Engineer: The target is an N-acetyltransferase domain-containing protein from Gammaproteobacteria, possibly just one domain of it.

Target: MGITAPTPLTSEHNLADFCCSDHGMNEWLKKKALKNHSSGLSRVYVICIANTRQVIGYYCLSTGSIQRNLAPGAMRHNAPESLPVVVLGRLAIDQAWAGKGLGVALLKDAVYRTMSIAQQVGVRALIVHALDDSVRNFYLKYAFVPSPFQSLTLLYPITLE

Starting minibinder, 63 residues: MKYNFKKFSKKRRKIFKEAAKKILEKGVEKVKNGEMTKEELKEMYIFFEEELEEVLKEYGLDE

Where is the site?

Analyst: It runs along the target helix from Leu102 to Gln119, flanked by the N-terminal loop, Tyr142 and the strand carrying Tyr156. All structures and binding effects here are computed, not measured.

Engineer: Binder Ile23, in the first helix, rests on target Gly101 and Val104. Predict the outcome of Ile23 to Gln.

Analyst: Complex formation is predicted to be strongly disfavoured. No reliable pose emerges, probably because a polar amide suits this nonpolar patch poorly. The starting design remains the parent.

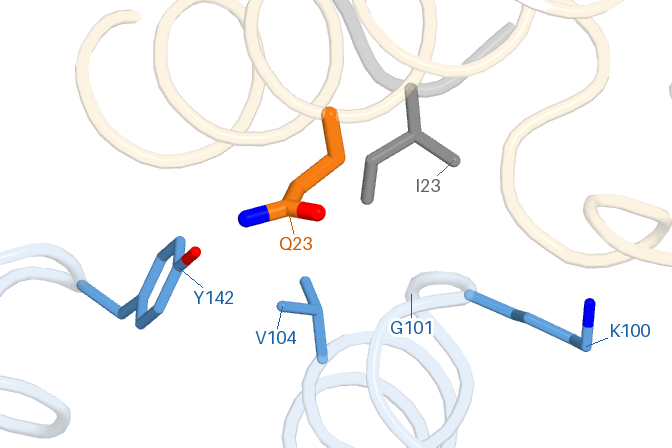
Ile23 to Gln near target Gly101 and Val104, with the old side chain gray, the new one orange and target residues blue. Each close-up shows one of several predicted models, with close polar atoms joined by dashes; only those that persist from model to model count as bonds in the text.

Engineer: Binder Lys10, in the same helix, grazes target Glu161. Up, down or flat for Lys10 to Glu?

Analyst: Flat, as predicted, so the parent stays. Glutamate makes no lasting contact, and charge seems to matter little here.

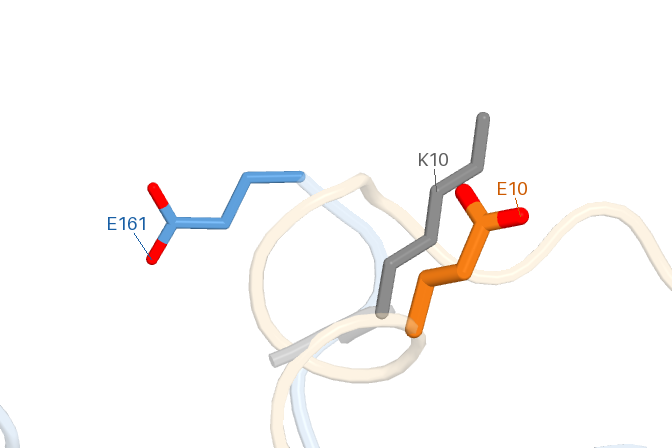
Lys10 to Glu beside target Glu161.

Engineer: Binder Phe16, also in that helix, sits against target Leu107, Lys108, Val111, Tyr142 and Tyr156. What's the verdict on Phe16 to Trp?

Analyst: Favourable: predicted binding improves, and this candidate becomes the parent. Tryptophan keeps those neighbours and hydrogen-bonds to Tyr156. Its larger ring and polar NH probably suit this mostly hydrophobic pocket, although the binder's N-terminal loop loses some contacts.

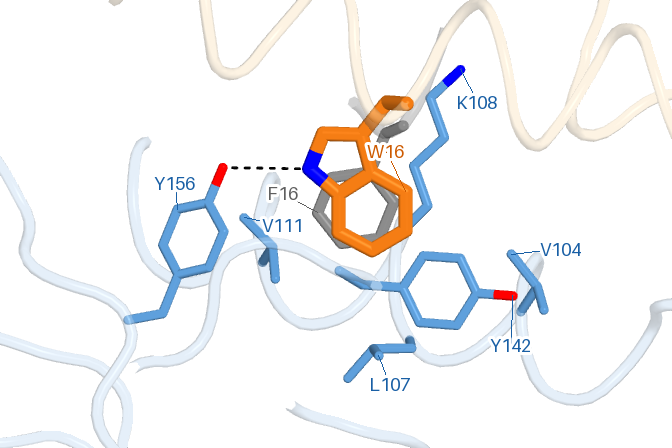
Phe16 to Trp among target Leu107, Lys108, Val111, Tyr142 and Tyr156.

Engineer: Binder Met44, in the second helix, touches target Ile3 and Lys100. Is Met44 to Ser expected to increase affinity?

Analyst: No; a decrease is expected, so Met44 stays. Serine hydrogen-bonds to the backbone of target Met1, but the pose shifts and binder Trp16 stops packing against Tyr156. That bond apparently cannot replace methionine's long nonpolar side chain.

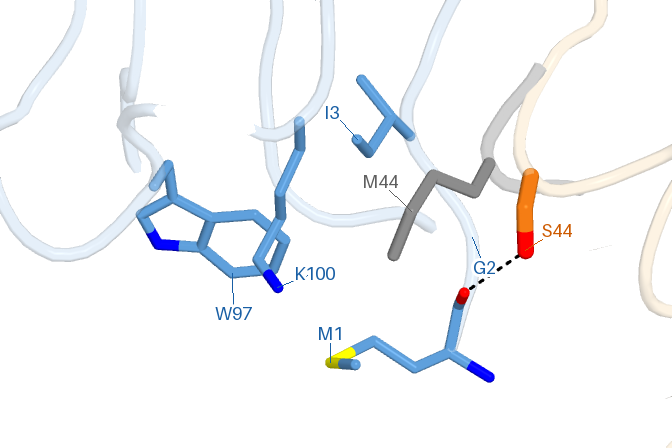
Met44 to Ser near target Met1, Ile3 and Lys100.

Engineer: Back to binder Ile23, on target Gly101 and Val104. Is Ile23 to Tyr a gain, a loss or neutral?

Analyst: A predicted loss, with no dependable pose, so isoleucine stays. Taken with glutamine, this suggests the spot prefers a compact, fully nonpolar side chain.

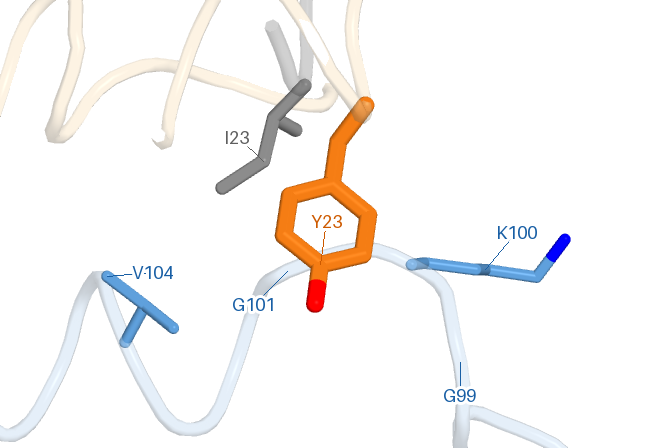
Ile23 to Tyr near target Lys100, Gly101 and Val104.

Engineer: Binder Lys22, in the first helix, has no persistent target contact. Is the binder improved by Lys22 to Pro?

Analyst: It appears not; modelled binding worsens and the parent stands. Proline makes no steady contact either, yet the pose moves and binder Trp16 loses hold of target Tyr156. Proline lacks a backbone NH and may distort the helix carrying Trp16.

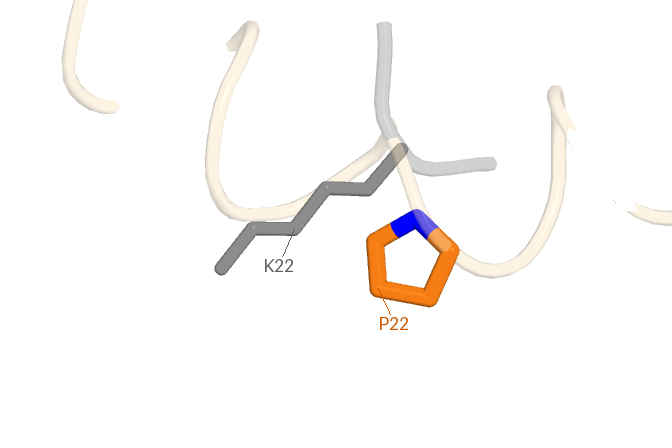
Lys22 to Pro, with no target residue close enough to draw.

Engineer: Binder Tyr3, in the N-terminal loop, now leans on target Gln119. What does Tyr3 to Gln do to complex formation?

Analyst: It is predicted to leave it about the same, so Tyr3 stays. Glutamine finds no regular partner, suggesting that the Gln119 contact contributes little in this parent.

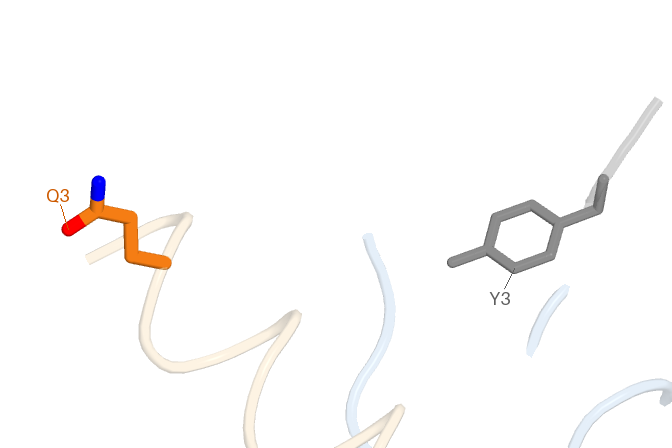
Tyr3 to Gln, with the old binder laid onto the new pose and no target residue close enough to draw.

Engineer: Binder Phe48, in the loop after the second helix, lies on target Ala105. Up, down or flat for Phe48 to Ile?

Analyst: Down, by prediction, and it is not kept. Isoleucine scarcely reaches Ala105, and binder Trp16 again loses Tyr156. Covering so small a target residue probably takes the ring's reach.

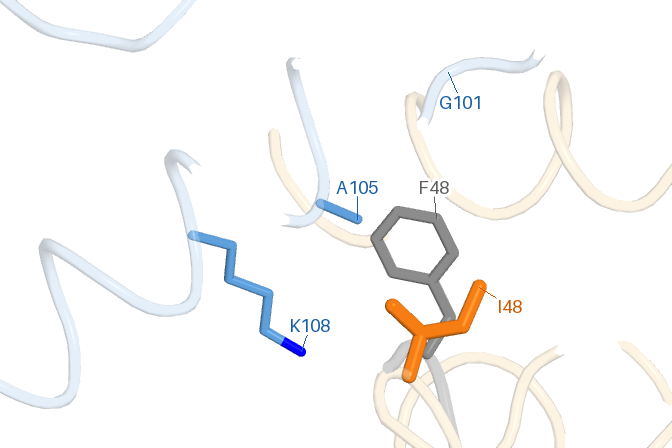
Phe48 to Ile near target Gly101, Ala105 and Lys108.

Engineer: Binder Glu40, in the second helix, just brushes target Met1. Your verdict on Glu40 to Phe?

Analyst: Unfavourable, with weaker predicted binding, so Glu40 stays. The ring meets target Trp97, Lys100 and Leu102, but the pose shifts. Binder Trp16 loses packing with Val111 and Tyr156, and binder Glu43 loses its backbone bond to target Ile3. The new packing seems to cost more than it brings.

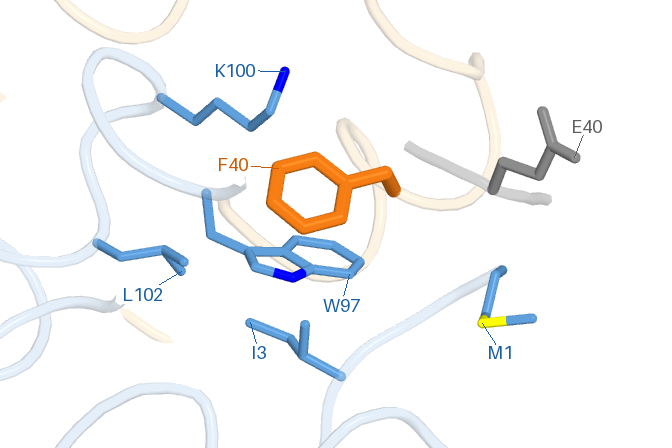
Glu40 to Phe near target Trp97, Lys100 and Leu102.

Engineer: Binder Glu51, in the third helix, forms a salt bridge with target Lys108. Should Glu51 to Lys increase affinity?

Analyst: No; a large decrease is expected, and no credible pose is found. The replacement likely turns attraction into repulsion between lysines. Glu51 stays.

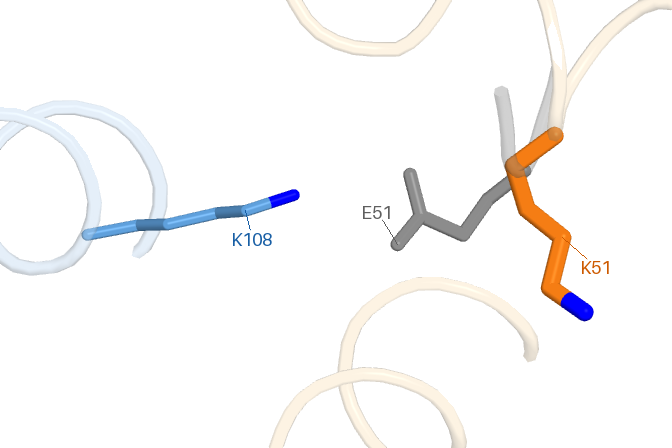
Glu51 to Lys by target Lys108, with the variant laid onto the earlier pose.

Engineer: Binder Ile23 still contacts target Gly101 and Val104. How would you label Ile23 to Gln, this time with Trp16 present?

Analyst: A large predicted loss, again without a reliable pose. Trp16 apparently cannot offset a polar group on this patch, and the parent is unchanged.

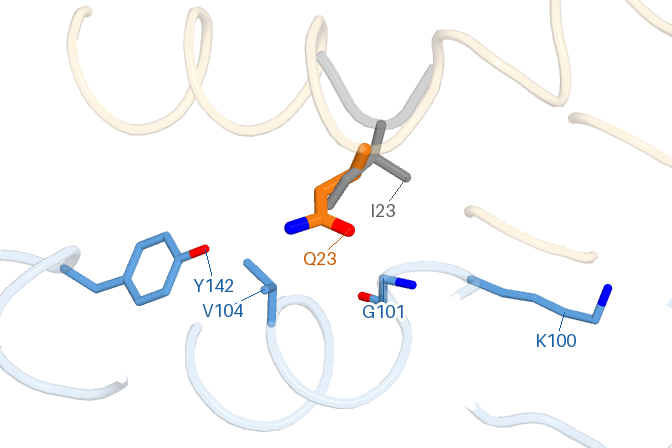
Ile23 to Gln near target Gly101 and Val104, with the variant laid onto the earlier pose.

Engineer: Binder Lys7, in the N-terminal loop, only skims target Glu161. Does Lys7 to Leu improve the binder?

Analyst: It appears so in the prediction, making this the new parent. Leucine settles against target Tyr112, Met115 and Gln119, probably covering nonpolar surface that lysine leaves unused. Binder Tyr3 also gains contact with target Lys108.

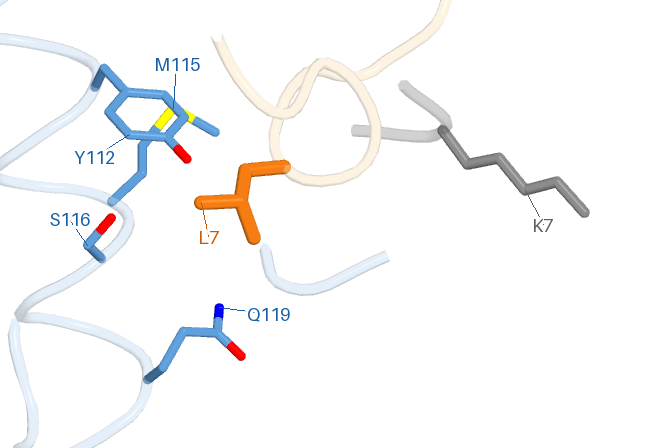
Lys7 to Leu near target Tyr112, Met115 and Gln119, with the old binder laid onto the new pose.

Engineer: Binder Arg12, in the first helix, lies against target Tyr156 and Pro157, hydrogen-bonding to the proline's backbone. Predict the outcome of Arg12 to Phe.

Analyst: Complex formation is predicted to be heavily disfavoured, with no trustworthy pose, so it is dropped. A rigid ring that cannot donate a hydrogen bond may fit poorly beside this strand.

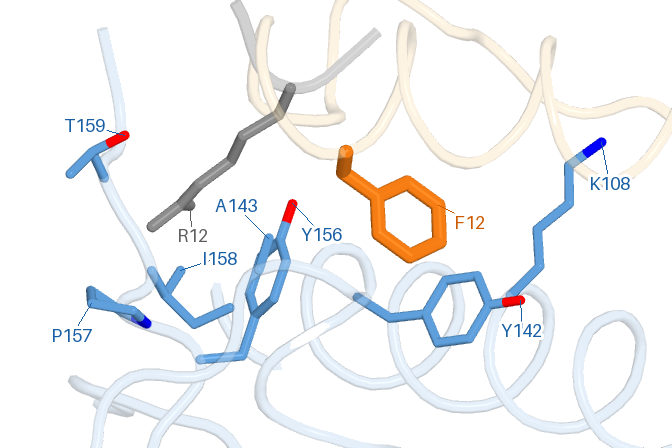
Arg12 to Phe near target Ala143, Tyr156 and Pro157.

Engineer: In this parent, binder Tyr3 touches target Lys108, Asp109 and Tyr112, with a hydrogen bond to Asp109. Which way does Tyr3 to Phe move binding?

Analyst: Far down, in the model, with no convincing pose, so Tyr3 stays. Only the hydroxyl is removed, which points to the Asp109 bond. Glutamine is tolerated in the earlier parent, which lacks that bond, so the tyrosine's value probably depends on the loop's position.

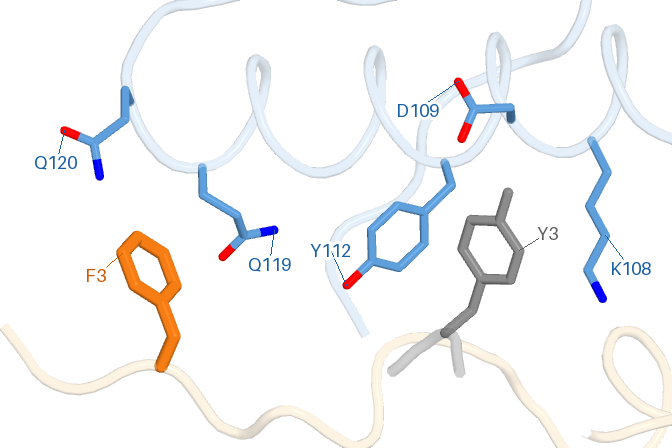
Tyr3 to Phe near target Lys108, Asp109 and Tyr112, with the variant laid onto the earlier pose.

Engineer: Binder Arg12 still meets target Tyr156 and bonds to the Pro157 backbone. What's the verdict on Arg12 to Asn?

Analyst: Favourable: computed binding improves, and Asn12 joins the parent. Asparagine hydrogen-bonds to Tyr156, while binder Ile15 gains contact with target Ala143. Given the phenylalanine result, this position seems to need hydrogen bonding more than bulk or charge.

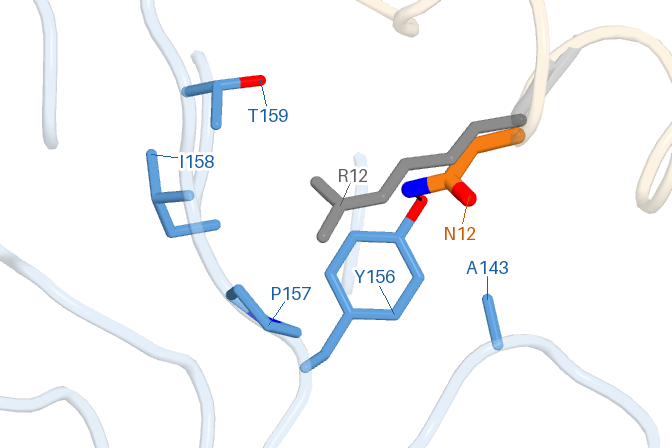
Arg12 to Asn near target Ala143, Tyr156 and Pro157.

Engineer: Binder Phe47, in the loop after the second helix, touches target Ile3, Pro6, Ile47 and Ala105, and its backbone hydrogen-bonds to Lys108. Is Phe47 to Leu expected to raise affinity?

Analyst: Yes, an increase is expected, and it is carried forward. Leucine keeps Pro6, Ala105 and the backbone bond but gives up Ile3 and Ile47. Binder Phe48 now reaches target Val104, so the smaller side chain may let the loop sit better, though the contacts don't fully explain the gain.

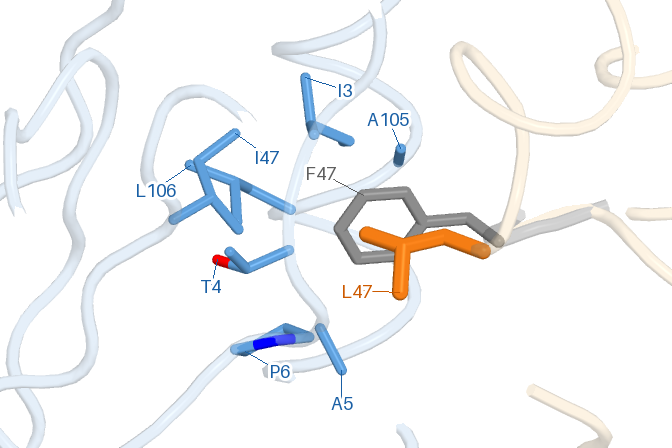
Phe47 to Leu near target Ile3, Pro6, Ile47 and Ala105.

Engineer: Which design is best overall?

Analyst: The one combining Leu7, Asn12, Trp16 and Leu47. It has a confidently modelled interface and is predicted to bind far better than the start.

Final sequence: MKYNFKLFSKKNRKIWKEAAKKILEKGVEKVKNGEMTKEELKEMYILFEEELEEVLKEYGLDE

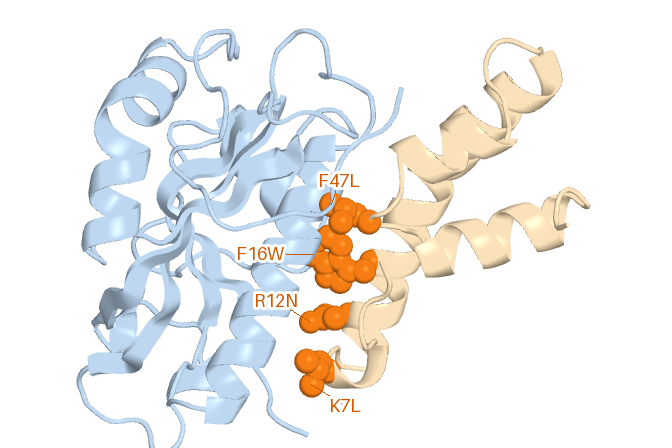
The final complex, with the target pale blue, the binder pale orange and side chains that differ from the start as orange spheres.

Engineer: What does this target want from a binder?

Analyst: The predictions favour nonpolar side chains along the target helix, each sized to its spot: binder Leu7 on Tyr112 and Met115, Trp16 between Val111 and Tyr142, Ile23 on Gly101 and Val104, and Leu47 and Phe48 around Ala105. Binder Met44 supplies a long side chain beside target Lys100.

They also favour well-placed polar partners: binder Asn12 and Trp16 for target Tyr156, an acid at binder position 51 for Lys108, and, once the loop sits there, the binder's Tyr3 hydroxyl for Asp109.

They argue against polar or bulky residues at binder position 23, phenylalanine at 12 or 40, smaller side chains at 44 or 48, a positive charge at 51, and proline within the first helix.